# Minibinder mutations against a peptidase

The target is a peptidase, or possibly one domain of it: MKYGFFDEKELQSPKDPYKSPFPHVVRDELLNLLNRIRREWGKPVLVNSGYRSPEYNATIPGAVPNSYHTKGMAADIRPDDPRLIPEFQDLCLEINADGGVGLYDAFVHVDVRGRHAFWDYRSRK

Starting minibinder: SPETPREQLKRYLRRLHRLNRRIGIGRVAIEYDPKTGKVDVEFQGRVRLEGVELEDFLRRFPTAEDLAAFLLQ

Folding the sequences together gives this model.
């Protein structure tokens, strides 16, 4: 099933044995953000991680216990062409200025926390 | 019409991330809570600024280069 531009399976981790409690896998605020990003990007947006149950999240090395992923409020996303990561990072910062935007070498974390949080964890050149 | 503090921060962060992409300042994190009006800054995993009013932050660091110079001291 698709929720706008995104398949249910990509919004829900396939290795997570606990299904999302949310009707559209993630909170509607996040789904609206993801669909806006996809629409304005105009190209495929791939989801590395969306909803995580608290139990599944606890199995991931380095994951924080109260991650916004466990609240259905966060997704790690990337363009299908990795050469476009800089342009995609610009777009995510433009669209989600009021929420969380985290920059990594291969993906962008976005969330709908309701306050600005920015971090840049890309590798040094 | 004058740019709101939110619009100023948005433009500031766009400039900062592009600067960091170009010259590799380091791992920077900035949080702003509109309920408190306060900015926090971490650099290389350590708190460098805590509870700074947004307008004071923008006055102290008018450009991303100003913040970068401060962080690299």
């Amino acid at each position: 099933m698709k929720y706008g531009f995104f398949d249910e399976k990509e919004l829900q981790s396939p290795k997570d044995p606990y299904k999302s409690p949310f009707p559209h896998v993630v909170r509607d605020e996040l789904l609206n953000l993801l669909n806006r990003i996809r629409r304005e990007w105009g190209k495929p947006v791939l989801v590395n991680s969306g909803y995580r149950s608290p139990e599944y999240n606890a199995t991931i090395p380095g994951a924080v216990p109260n991650s916004y992923h466990t609240k259905g409020m966060a997704a790690d996303i990337r363009p299908d062409d990795p050469r476009l990561i800089p342009e995609f990072q610009d777009l995510c910062l433009e669209i989600n200025a009021d929420g969380g935007v985290g920059l990594y070498d291969a993906f962008v974390h976005v969330d709908v926390r309701g306050r600005h949080a920015f971090w840049d964890y890309r590798s040094r050149k | 019409s004058p740019e709101t503090p939110r619009e100023q921060l948005k433009r500031y962060l766009r400039r900062l991330h592009r600067l960091n992409r170009r010259i590799g300042i380091g791992r920077v994190a900035i949080e702003y809570d509109p309920k408190t009006g306060k900015v926090d800054v971490e650099f290389q995993g350590r708190v460098r600024l805590e509870g700074v009013e947004l307008e004071d932050f923008l006055r102290r660091f008018p450009t991303a280069e100003d913040l970068a110079a401060f962080l690299l001291q």

Every structure and binding outcome here comes from computation rather than experiment.

## R27I and V28L

The starting binder is the first template. Its loop residue R27 rests against target Y121, while strand residue V28 pairs backbones with target D120. By the model's reckoning, the R27I/V28L design is a far weaker binder. It has no reliable placement, so contacts cannot explain the loss.

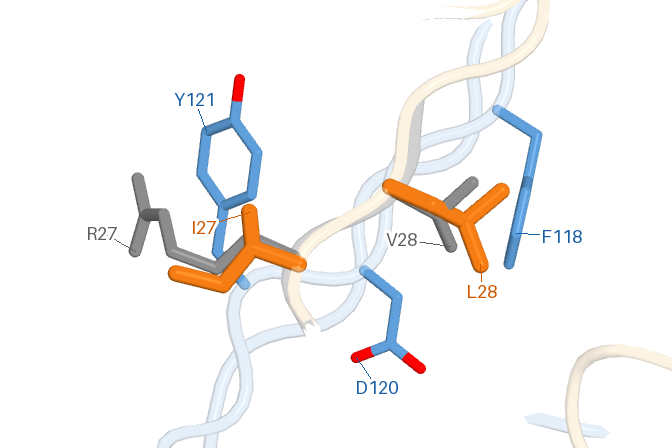
R27I and V28L near target F118, D120 and Y121, with old side chains gray, new ones orange and target residues blue. Only one of the repeated predictions is pictured each time, with dashes for its possible hydrogen bonds; the discussion ignores those that don't recur across predictions.

## K10H and R18E

On the binder's first helix, K10 forms a salt bridge with target E94, and R18 with target D90. The predicted takeaway for K10H/R18E is that binding deteriorates sharply. H10 hydrogen-bonds to the backbone of target L93, but the bridges disappear and E18 faces D90's negative charge. This acidic patch probably disfavors the charge reversal.

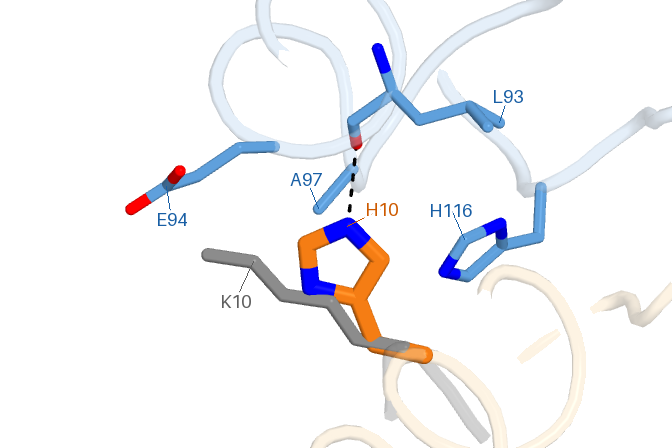
K10H beside target L93, E94 and A97.

## Y32D and P34D

Binder Y32 pairs backbones with target H116, and P34, in the following loop, leans on target R115. Compared with the template, Y32D/P34D is predicted to reduce affinity. D32 keeps the pairing and adds a hydrogen bond, but D34 only grazes target G114 and R115. Lost ring packing may outweigh the polar gain.

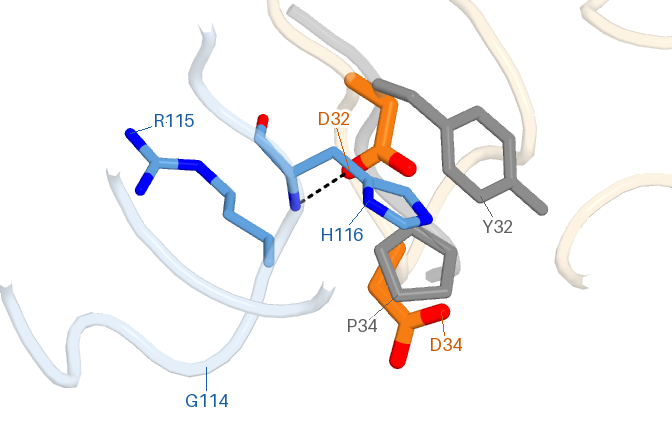
Y32D and P34D beside target G114, R115 and H116.

## R21F and P34A

Binder helix residue R21 contacts target P86 and bridges to D90, while P34 meets target R115. With R21F and P34A in place, modelled binding is much weaker than the template's. No dependable complex emerges, leaving the cause unresolved.

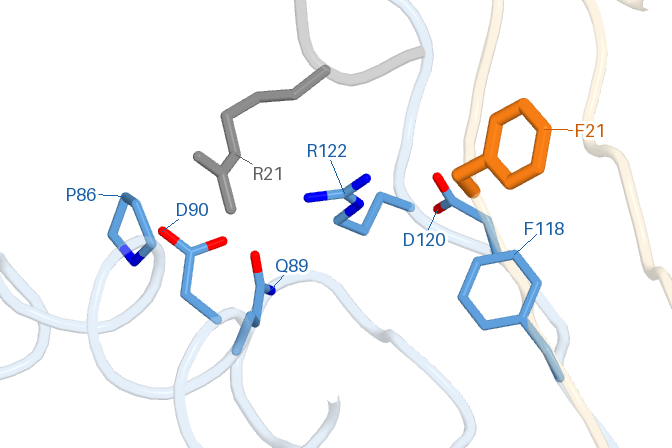
R21F overlaid on the template's pose, near target P86, D90 and R122.

## R18H and R21K

Binder R18 and R21 both form salt bridges with target D90. The design bearing R18H and R21K is expected to stick less well than the template. H18 hydrogen-bonds to D90, while K21 leaves target P86 for R122. Losing the bridges while keeping a positive charge near R122 may be the cost.

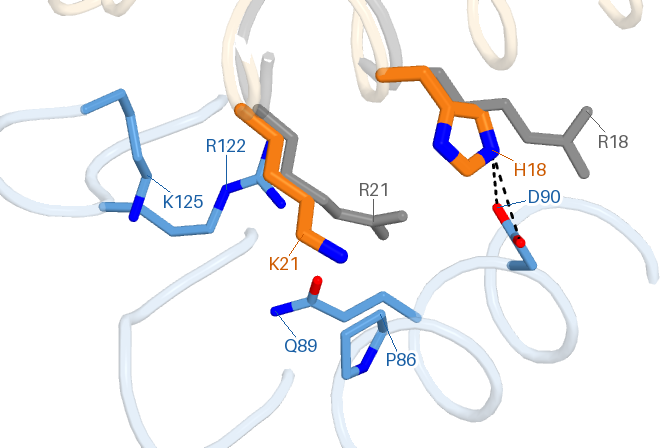
R18H and R21K near target P86, D90 and R122.

## R6S and L9K

Early in the binder helix, R6 bridges to target D98 and L9 lies against target H116. The model rates R6S/L9K a far weaker binder than the template. Its placement is too uncertain to show which mutation is responsible.

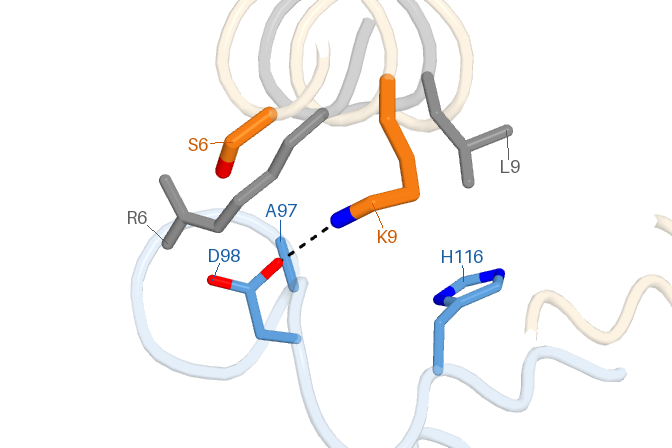
R6S and L9K near target A97, D98 and H116.

## L9F and H17A

Binder L9 touches target H116. Mid-helix, H17 sits against target L93, L103 and F118 and hydrogen-bonds to D90 and R122. For L9F/H17A, the prediction is that binding improves, and this design becomes the template.

F9 still meets H116, and A17 keeps the F118 contact and a backbone bond to R122. Alanine may fit this largely hydrophobic spot more easily than a polar ring, though neither mutation is tested alone.

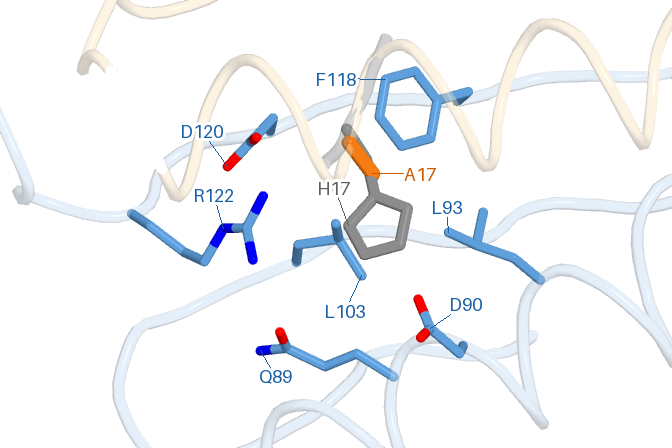
H17A among target L93, L103, F118 and R122.

## L16N and G24F

Binder helix residue L16 only brushes target F118, as loop residue G24 does target R124. Relative to the template, L16N/G24F is predicted to cut affinity greatly. No credible docked structure results. The mutations might disturb the binder's own fold, since leucine often supports a core and glycine permits tight turns.

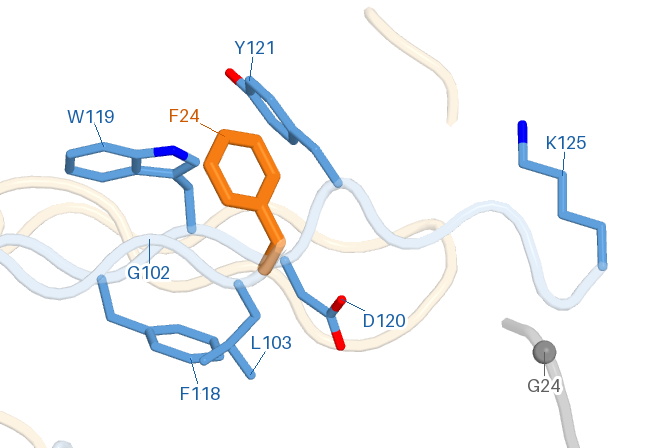
G24F overlaid on the template's pose, with target F118, W119, D120 and Y121.

## R21Q and V28I

Binder R21 now rests on target P86, close to the like charge of R122, and V28 pairs with target D120. With R21Q and V28I in place, computed binding is stronger, and both mutations enter the template.

Q21 keeps P86 and gains packing and a hydrogen bond with R122. I28 preserves the pairing, and binder R14 gains a bridge to target D90. Relief of charge repulsion is plausible, but isoleucine's preference for strands could also contribute.

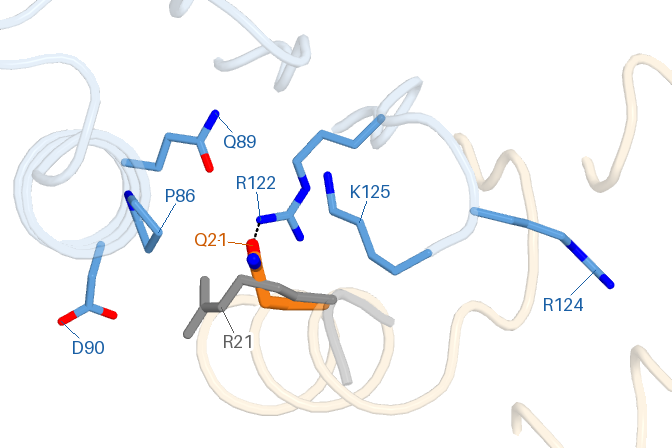
R21Q near target P86, D90 and R122.

## G26R and A29G

Binder loop residue G26 skims target D120 and R124, while strand residue A29 sits on target W119. The G26R/A29G design is expected to hold the target far less well than the template. R26 reaches target S123, but G29 nearly loses W119, and binder G24 loses its backbone bond to R124. Moving glycine from loop to strand may distort one and loosen the other.

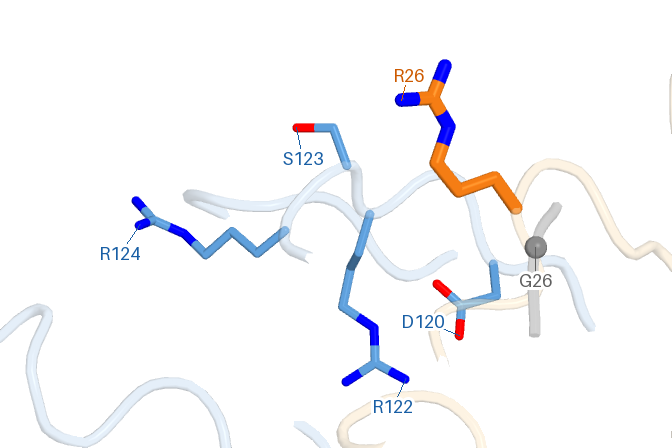
G26R near target D120, S123 and R124.

## R14F and A29K

Binder helix residue R14 bridges to target D90 and lies along L93 and E94, while A29 contacts target W119. By the model's estimate, R14F/A29K binds about as well as the template, which is retained. F14 covers the same residues without the bridge, and K29 keeps W119 but approaches positive target R113. Added packing, including binder L13 against L93, may offset the poorer electrostatics.

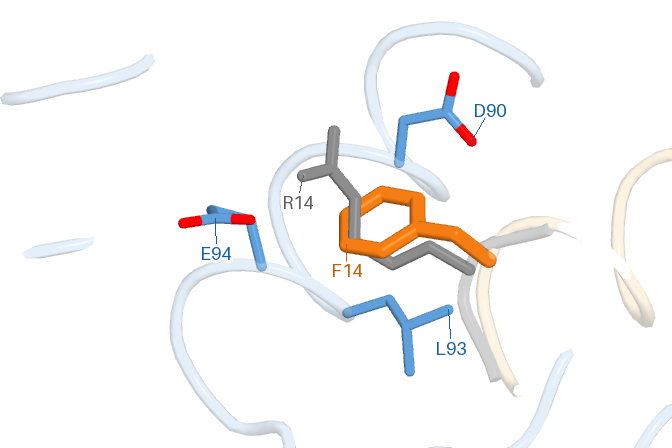
R14F beside target D90, L93 and E94.

## Q21R and A29P

Binder Q21 touches target P86 and R122, and A29 touches target W119. The computed verdict on Q21R/A29P is that binding deteriorates severely. The model finds no trustworthy arrangement. Proline may disrupt the strand, and arginine may bring back repulsion from R122.

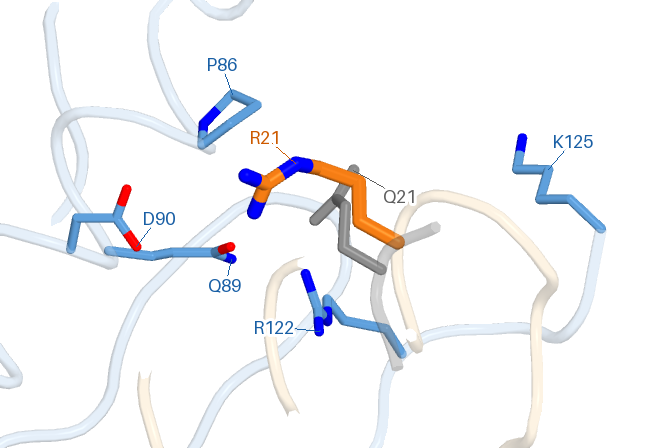
Q21R near target P86, D90 and R122.

## R6E and F9L

Binder R6 bridges to target D98, and F9 rests on target H116. Against the template, R6E/F9L is predicted to enhance affinity, and both mutations carry forward. E6 and the restored L9 make only glancing contact with H116, so the contacts do not explain the gain.

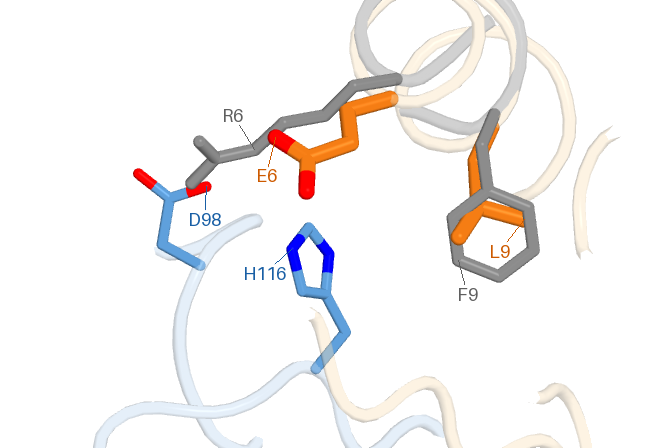
R6E and F9L near target D98 and H116.

## Q21Y and R27V

Binder Q21 lies against target P86 and R122, and R27 against target Y121. With Q21Y and R27V in place, predicted binding is weaker than the template's. Both new side chains keep those partners, but binder G24 loses its bond to target R124, suggesting a shifted loop.

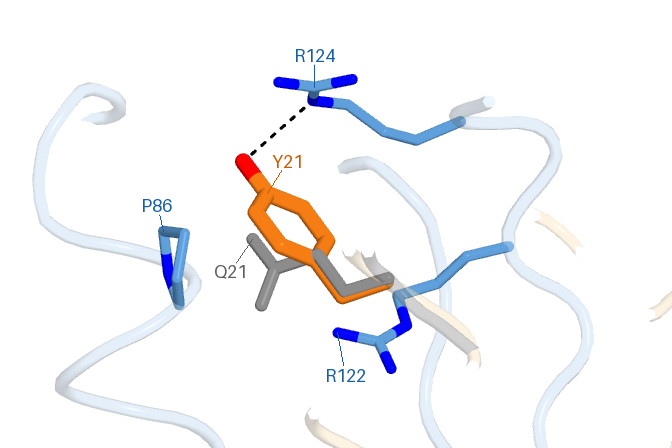
Q21Y beside target P86, R122 and R124.

## A17D and R18Y

Binder A17 nestles against target F118, while R18 now hardly reaches target D90. The binder bearing A17D and R18Y is expected to stick far worse than the template. It cannot be placed with confidence, but burying aspartate near F118 would probably be costly.

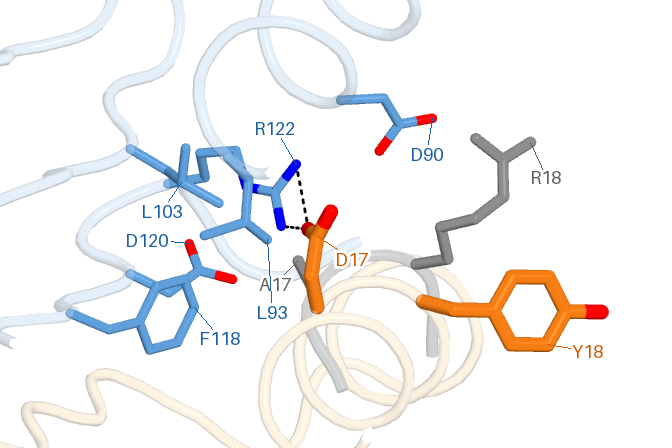
A17D and R18Y near target D90, L93 and F118.

## N20K and R27M

Binder helix residue N20 hydrogen-bonds to target D120, and R27 touches target Y121. In the model, N20K/R27M is a much weaker binder than the template. K20 gains a salt bridge to D120 and a bond to target R122's backbone, and M27 keeps Y121. Binder G24 again loses its bond to target R124, though that may not explain so large a drop.

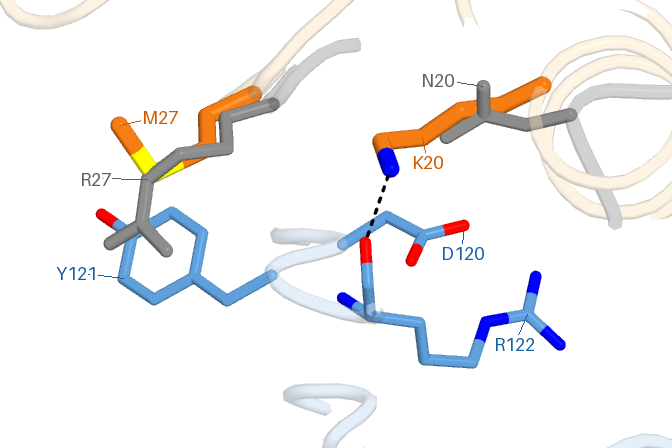
N20K and R27M beside target D120, Y121 and R122.

## E6R and R27Y

Binder E6 scarcely meets target H116, while R27 leans on target Y121. The forecast for E6R/R27Y is that binding deteriorates. Y27 keeps Y121, and binder R6 and K10 regain bridges to target D98 and E94, respectively. These contacts offer no clear reason for the decline.

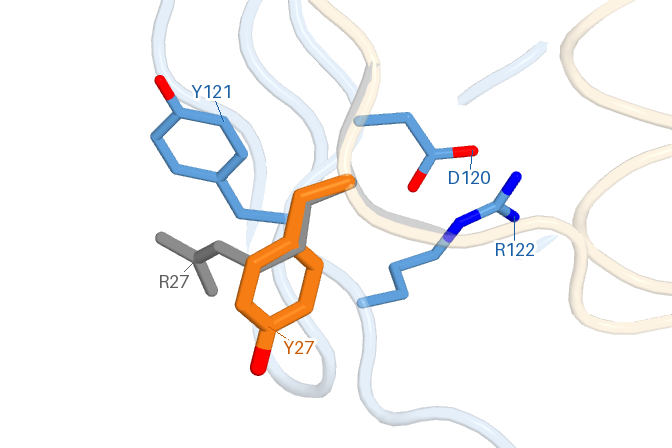
R27Y beside target D120, Y121 and R122.

## A17F and R27F

Binder A17 contacts target F118, and R27 contacts target Y121. Compared with the template, A17F/R27F is predicted to lower affinity steeply. F27 keeps Y121 and F17 extends to target L93 and D120, but binder N20 and Q21 lose their packing on target D120 and P86. The bulky ring at 17 may wedge the helix away.

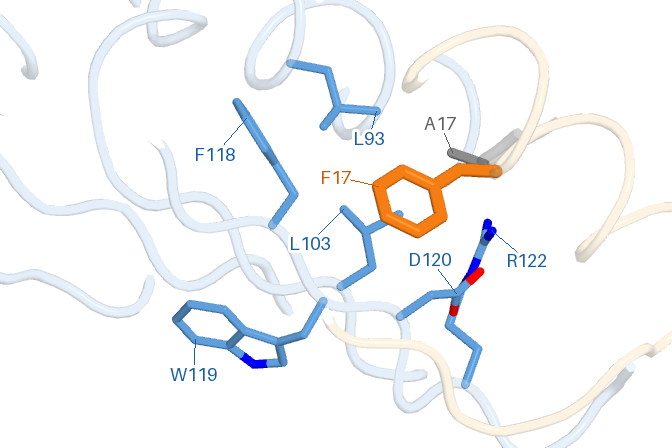
A17F among target L93, F118 and D120.

## R6E, H17A, R21Q and V28I together

The best design is the template left by R6E/F9L. It has a confidently modelled interface and is predicted to bind far better than the starting binder.

Final sequence: SPETPEEQLKRYLRRLARLNQRIGIGRIAIEYDPKTGKVDVEFQGRVRLEGVELEDFLRRFPTAEDLAAFLLQ

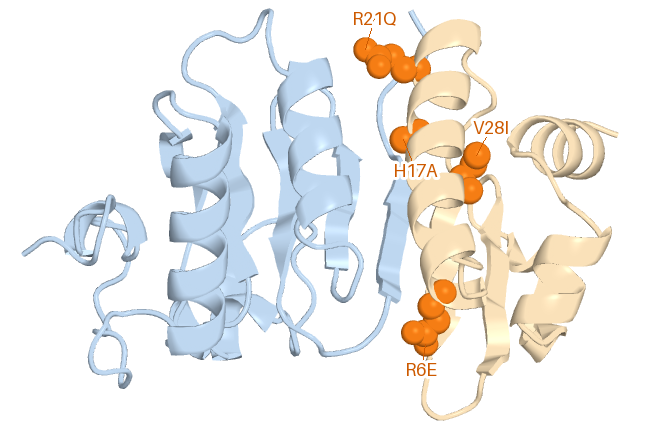
The final complex, with the target pale blue, the binder pale orange and the mutated side chains as orange spheres.

The predictions favor a binder strand whose positions 28, 30 and 32 pair backbones with target D120, F118 and H116. Around them, binder A29 covers target W119, E31 bridges to target R113, and D33 and P34 rest on target R115. Lysine appears tolerable at 29, whereas designs with glycine or proline there fare badly.

On the helix, they favor positive K10 and R14 facing target D98 and D90, although a design with F14 holds level. Target F118 suits hydrophobic L13 and a small, nonpolar residue at 17. Neutral amides at 20 and 21 meet target D120, P86 and R122. In the loop, the favored residues are G24, whose backbone bonds to target R124, and R27 against target Y121. Every design replacing R27 is predicted weaker.

The predictions argue against bulk or negative charge at binder position 17, an acid facing target D90, and assuming that an extra salt bridge means tighter binding. Because the mutations come in pairs, these single-position preferences remain inferences.